# Substitutions in a nanobody against an Rrf2 family regulator

The target is an Rrf2 family transcriptional regulator, or possibly one domain of it, from unclassified Candidatus Omnitrophota.

Target sequence: MKISAKTEYACQALLELALHWPKVEPVQINTIADKHKISLKFLPHILLQLKQFGYVESSRGQKGGYLLAKSPKEISLVDVVTHFNDLKIKGPVQRSKGKVGNVLAAIWEETDQVLLNHLKNINFEDIAQRERKLTKIPMYTI

Starting nanobody, numbered sequentially along the chain: QVQLQESGGGLVQPGGSLRLSCAASGTTLSLHRTGWYRQAPGKERELVASISKGGSTGYAESVEGRFTISRDNVKNTLYLQMNSLKPEDTAMYYCRDGKYGSWGQGTQVTVSS

Folding the sequences together gives this model.
């Protein structure tokens, strides 16, 4: 499976905000970009989309920034990937070979269901806990 | 000028309950994430609970299941219902506004026999 750069940046932004949850202070866009090596050229559009999907809230002003709009437990990886239309990523070699659509399409649908089932069991709290264990960062220190 | 006024602290026995209030002026609590922090003597101020502008709540692990944050948008007031209090909950409790980063003056909660 290949995830687009846009979807990967969206997941990295959500991870940074999940690590911050449930703190009150917004996370500035430069902090997200610097920690995850995301271009400031693309990140504002990605955050706008995440806000439109209901994952992120923003505040304006000098101390403005971004926060998760809901608990990371309520943000599944499958939902995020689906919003960015990446669950239908298909190998170009298989698509370019003039396939018959009935049998091979069924096999691809079965493969997509395995991926979907795996992804639906992962939320951003799970991802944040894995990241904290790898880095040993205290969860609730301000 | 943002003003946050905490109240409702006091002395309570282990297992008891308290309800904290934070009346806000100069900011609209329903437009930003707001929350409760606490600071025990000799320790860093730590997050207790927060509520998003849409009403989603988050809790520190140490208080989850015992504390409930809520907001009255008409009164522009933030609440913290604290049940099953433990001596470890003894601290000064502060309200914080997420937009301006303002703190209240705090209200003392003491849990002891």

All structures and outcomes here are computed predictions, not experimental measurements.

## Trial 1: K99R

The binder's K99, in CDR3, only grazes target R60 and K63. How would you describe the predicted impact of K99R on binding?

Result: Negligible, most likely. The starting nanobody remains the working design. Arginine keeps the positive charge and makes similarly faint contact, now also with target S59, so little changes at the interface.

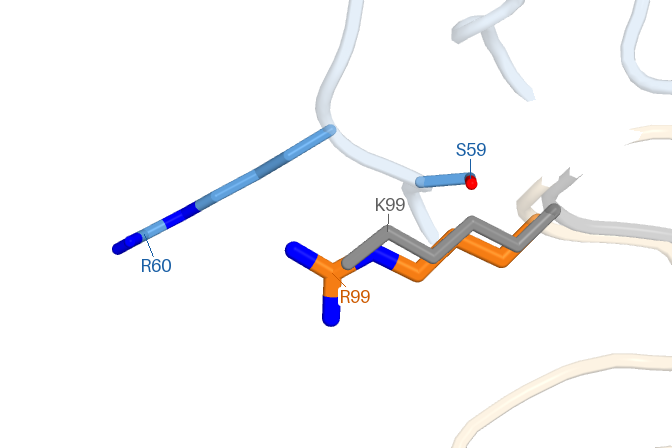
K99R near target S59 and R60, with the old side chain gray, the new one orange and target residues blue. In every panel, a dashed line is a polar contact in that particular model; some don't hold up in repeat predictions, and the text doesn't count them.

## Trial 2: S56D

The binder's S56, in CDR2, hydrogen-bonds to the backbone of target A69 and rests against K70. Would S56D be a step backward?

Result: Yes, predicted binding worsens, and S56 stays. Aspartate keeps the K70 contact but loses the A69 bond and lies near target E74. A missing bond and repulsion between like charges probably explain the decline.

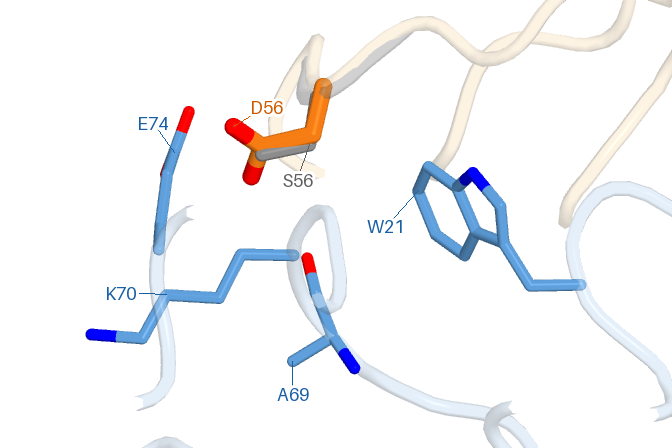
S56D with target W21, A69, K70 and E74.

## Trial 3: S50T

The binder's S50, in CDR2, hydrogen-bonds to the backbone of target P22. Does S50T raise, lower or preserve predicted binding?

Result: It lowers it sharply, and the substitution is dropped. No reliable bound arrangement emerges. Threonine retains the hydroxyl but adds a methyl group, which may not fit so close to the target loop.

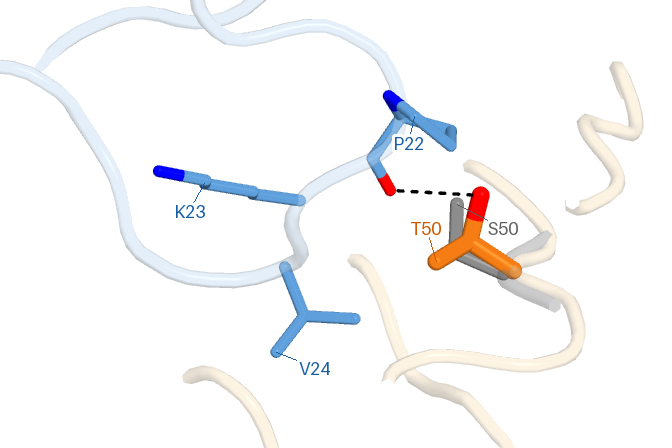
S50T with target P22, K23 and V24.

## Trial 4: R96H

The binder's R96, in CDR3, lies against target E25 and forms a salt bridge with it. Can the R96H variant out-bind the working design?

Result: No, the prediction is a tie, so R96 stays. Histidine hydrogen-bonds to target E25 and touches V24. These contacts seem to compensate, suggesting that the salt bridge is replaceable.

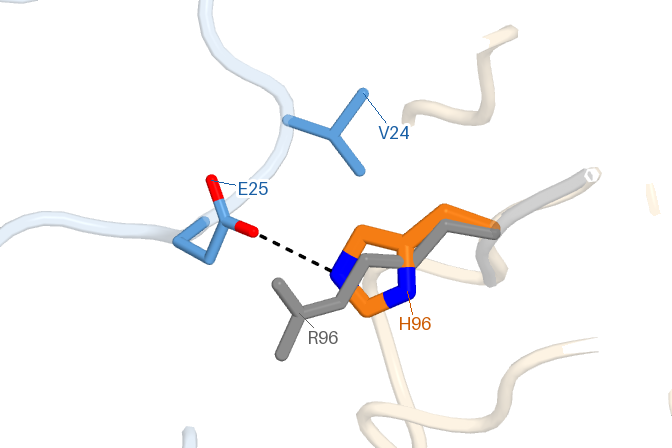
R96H with target V24 and E25.

## Trial 5: R33M and S52A

The binder's R33, in CDR1, contacts target W21, V24 and L67, forms a salt bridge with E57 and hydrogen-bonds to the L68 backbone. Its S52, in CDR2, hydrogen-bonds to the backbone of target A69. Do R33M and S52A together damage binding?

Result: They don't; predicted binding improves, and both enter the working design. M33 gives up arginine's polar bonds but nestles among target W21, P22, V24 and L67, while A52 meets W21. The binder's S56 switches its hydrogen bonding from target A69 to E74 and the S71 backbone. Nonpolar side chains plausibly suit this hydrophobic patch, though neither substitution can be credited alone.

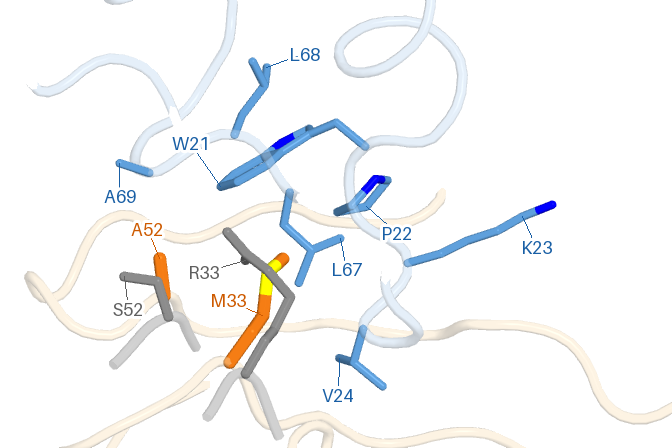
R33M and S52A with target W21, P22, K23, V24, L67, L68 and A69.

## Trial 6: G58D

The binder's G58, in CDR2, just brushes target W21 and P22. What impact would you expect G58D to have on binding?

Result: Negative, most likely, so G58 stays. Aspartate contacts both residues and hydrogen-bonds to W21, and CDR1 gains bonds to target E57. However, the binder's Y37 loses its bond to target E25, L47 leaves K23, and S50 fits less closely against P22. Making room for a side chain may disturb these neighbors.

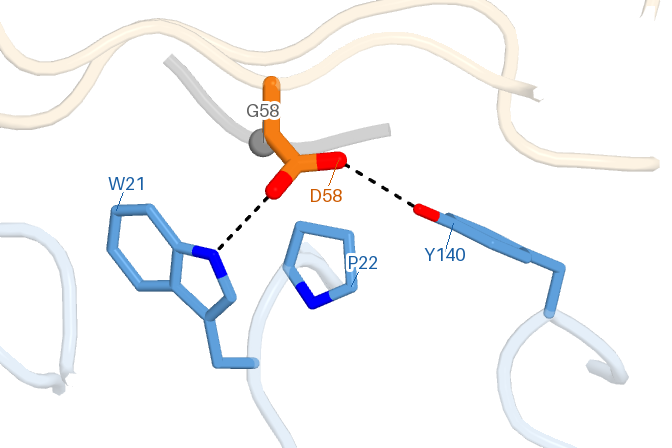
G58D with target W21, P22 and Y140.

## Trial 7: T57I and G98A

The binder's T57, in CDR2, lightly touches target W21 and S71, and its G98, in CDR3, skims target V24 and P26. Would T57I with G98A be a step backward?

Result: No, the prediction is closer to standing still, and neither is kept. Both new side chains make only glancing contact, I57 with target W21 and A98 with V24, P26, S59 and L67. The binder shifts, gaining a bond from its M33 backbone to target E57 but losing the salt bridge from its E64 to target K73. Gains and losses appear to cancel.

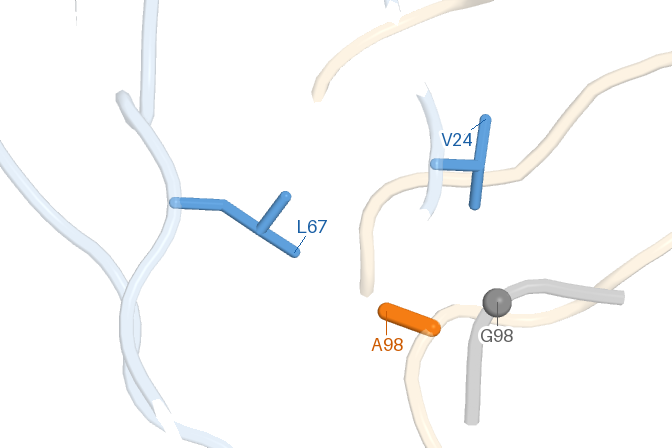
G98A, one of the two substitutions, with target V24 and L67.

## Trial 8: S56D

In the working design, which now carries R33M and S52A, the binder's S56 touches target K70 and hydrogen-bonds to E74 and the S71 backbone. Does S56D raise, lower or preserve predicted binding here?

Result: It raises it, and D56 joins the working design. Aspartate keeps the S71 bond and fits against target W21, K70 and S71. The binder's H32 and M33 backbone gain bonds to target E57, and R96 to the V24 backbone, although Y37 loses its bond to E25 and E64 its salt bridge to K73.

Why the reversal from trial 2? Position 56 has already exchanged target A69 for S71, so aspartate no longer costs the A69 bond, and no close approach to E74's charge appears. The surrounding design probably decides whether this substitution fits.

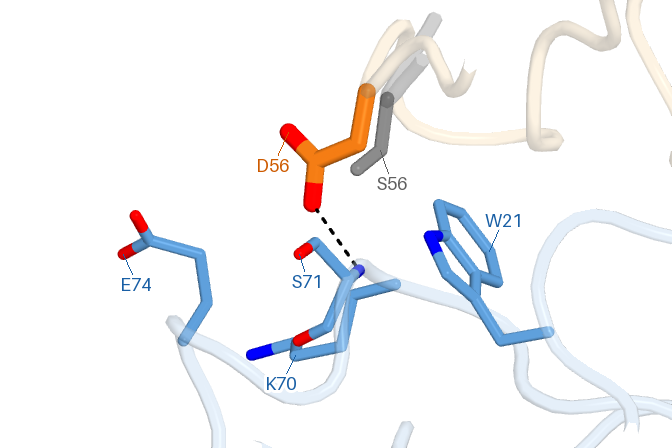
S56D with target W21, K70, S71 and E74.

## Trial 9: A52W

The binder's A52 sits against target W21. Can the A52W variant out-bind the working design?

Result: No, it is predicted to fall far short, and A52 stays. The model finds no convincing complex. Tryptophan offers more hydrophobic surface, but its rings are probably too large for the space alanine fills.

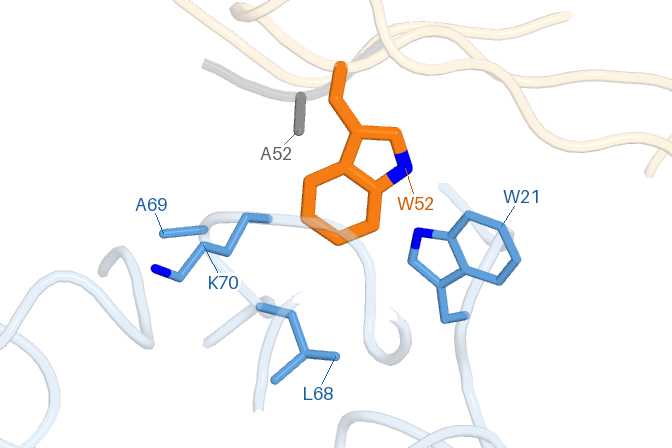
A52W with target W21, L68, A69 and K70.

## Trial 10: D56G

The binder's D56 contacts target W21, K70 and S71 and hydrogen-bonds to the S71 backbone. Does D56G damage binding?

Result: It does; predicted binding suffers badly, so D56 stays. Glycine loses the bond and hardly reaches target W21, S71 or E74. The binder's H32, R96 and G98 also lose hydrogen bonds, though Y37 regains one. The side chain at 56 seems to steady the wider interface.

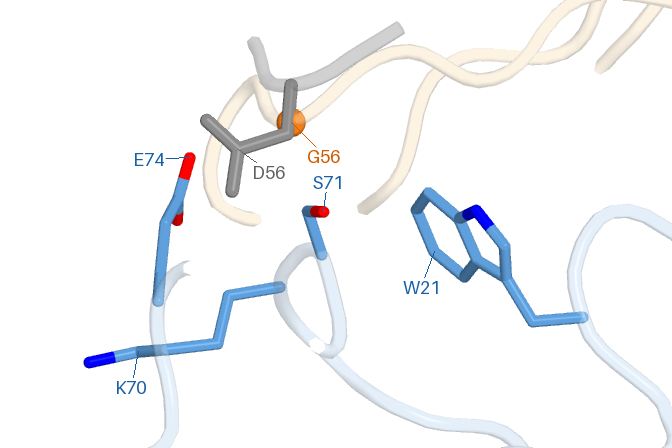
D56G with target W21, K70, S71 and E74.

## Trial 11: K99R

The binder's K99 now hydrogen-bonds through its backbone to target S59 and the R60 backbone. It also lies against R60, close to that positive charge. How would you describe the predicted impact of K99R here?

Result: Most likely negligible, and K99 stays. Arginine loses the snug contact with target R60 but keeps the backbone bonds and the nearby like charge. The backbone, which both residues share, probably does most of the work.

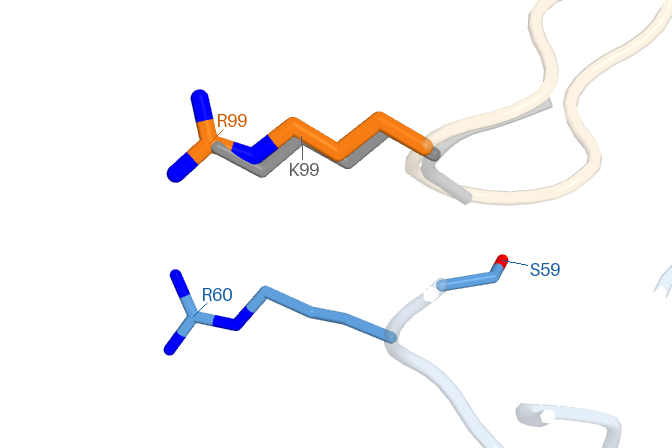
K99R with target S59 and R60.

## Trial 12: G54S

The binder's G54, in CDR2, makes only faint contact with target A69. Would G54S be a step backward?

Result: No, it is a predicted step forward, and S54 enters the working design. Serine hydrogen-bonds to the target A69 backbone through both its own backbone and its side chain, and rests against K70. The binder's D56 loses contact with target W21, but the new hold on this loop apparently outweighs that.

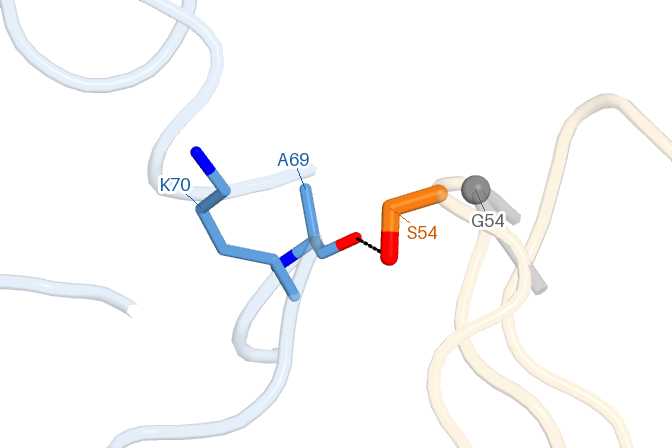
G54S with target A69 and K70.

## Trial 13: A52M

The binder's A52 now touches both W21 and K70 of the target. Does A52M raise, lower or preserve predicted binding?

Result: It lowers it greatly, and A52 is retained. No dependable binding pose is found. Methionine is more flexible than tryptophan yet fares similarly, suggesting that size is the obstacle.

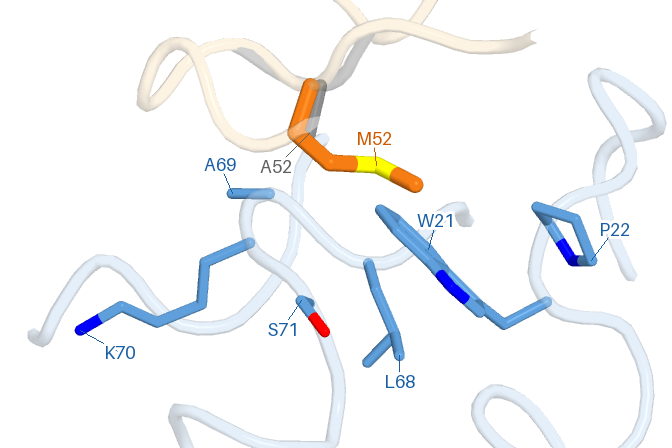
A52M laid onto the working design's pose, with target W21, P22, L68, A69, K70 and S71.

## Trial 14: Y100K

The binder's Y100, in CDR3, lies against target R60. Can the Y100K variant out-bind the working design?

Result: No, its predicted binding is far weaker, so Y100 stays. Lysine makes no lasting target contact, and the binder's H32, S54 and R96 lose hydrogen bonds, although R96 regains its salt bridge to target E25. An aromatic ring can pair favorably with arginine, whereas lysine is probably repelled by it.

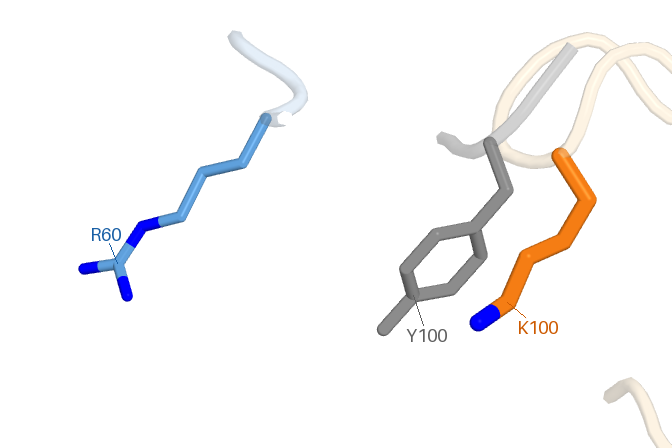
Y100K with target R60.

## Trial 15: D97V and K99S

The binder's D97, in CDR3, only grazes target V24. Its K99 makes backbone hydrogen bonds to target S59 and R60 and leans on R60. Do D97V and K99S together damage binding?

Result: They do; predicted binding suffers severely, and neither is kept. The variant has no credible docked arrangement, so contacts cannot explain the loss. CDR3 may change shape, but either substitution, or both, could be responsible.

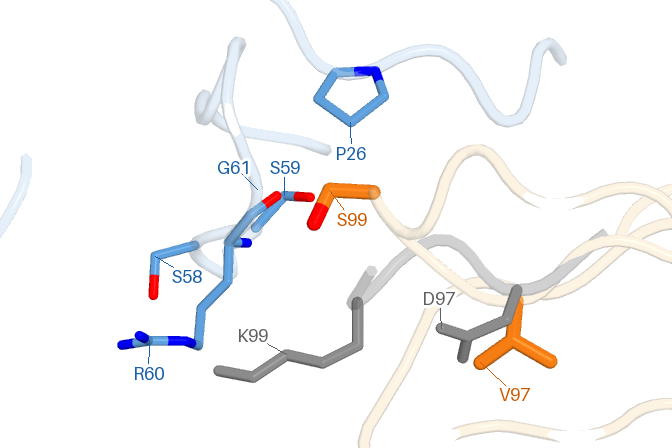
D97V and K99S laid onto the working design's pose, with target P26, S58, S59, R60 and G61.

## Trial 16: G58S and Y100F

The binder's G58 skims target W21 and P22, while its Y100 rests against target R60. What impact would you expect from G58S with Y100F?

Result: Negative, most likely, and the working design is unchanged. S58 hydrogen-bonds to target W21 and touches P22, F100 keeps the R60 contact, and the binder's M33 reaches target K23. These contacts do not explain the decline. G58D hints that position 58 prefers glycine, but losing the tyrosine hydroxyl could also matter.

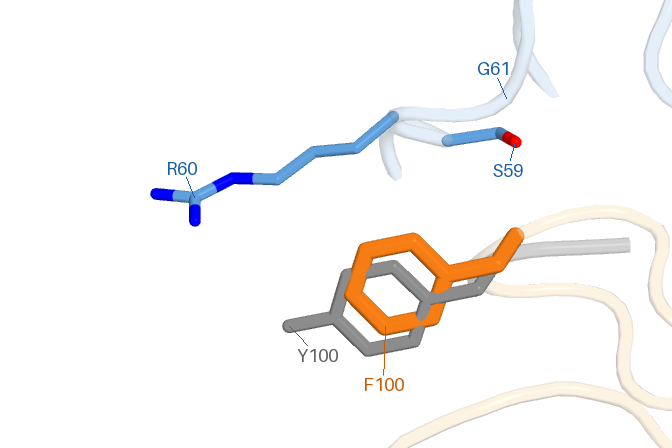
Y100F, one of the two substitutions, with target S59, R60 and G61.

## The resulting design

The best design overall carries R33M, S52A, G54S and S56D. It is predicted to bind far better than the starting nanobody, and its modelled interface is confident.

Final sequence: QVQLQESGGGLVQPGGSLRLSCAASGTTLSLHMTGWYRQAPGKERELVASIAKSGDTGYAESVEGRFTISRDNVKNTLYLQMNSLKPEDTAMYYCRDGKYGSWGQGTQVTVSS

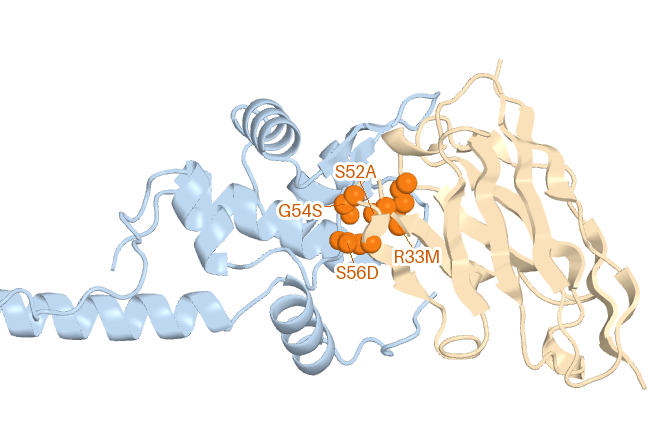
The final complex, with the target pale blue, the binder pale orange and side chains that differ from the start as orange spheres.

## What this target wants from a binder

At the target patch formed by W21, P22, V24 and L67, the predictions favor methionine at binder position 33 together with alanine at 52. The binder's Y37, L47, S50 and R96 line the target's P22–V24 loop, with histidine tolerated at 96 in the starting design.

Along the target's A69–S71 loop, they favor small polar side chains that bond to the backbone: serine at binder position 54 and, once M33 and A52 are present, aspartate at 56.

At the target's E57–R60 stretch, they favor keeping the hydrogen bonds from the binder's H32 and the backbones of M33, G98 and K99. Lysine or arginine serves at 99, and tyrosine at 100 suits target R60.

The predictions argue against bulk at binder position 52, threonine at 50, glycine at 56, lysine at 100, and D97V combined with K99S. Glycine remains the safest choice at 58, where both variants add a hydrogen bond yet are predicted to bind worse.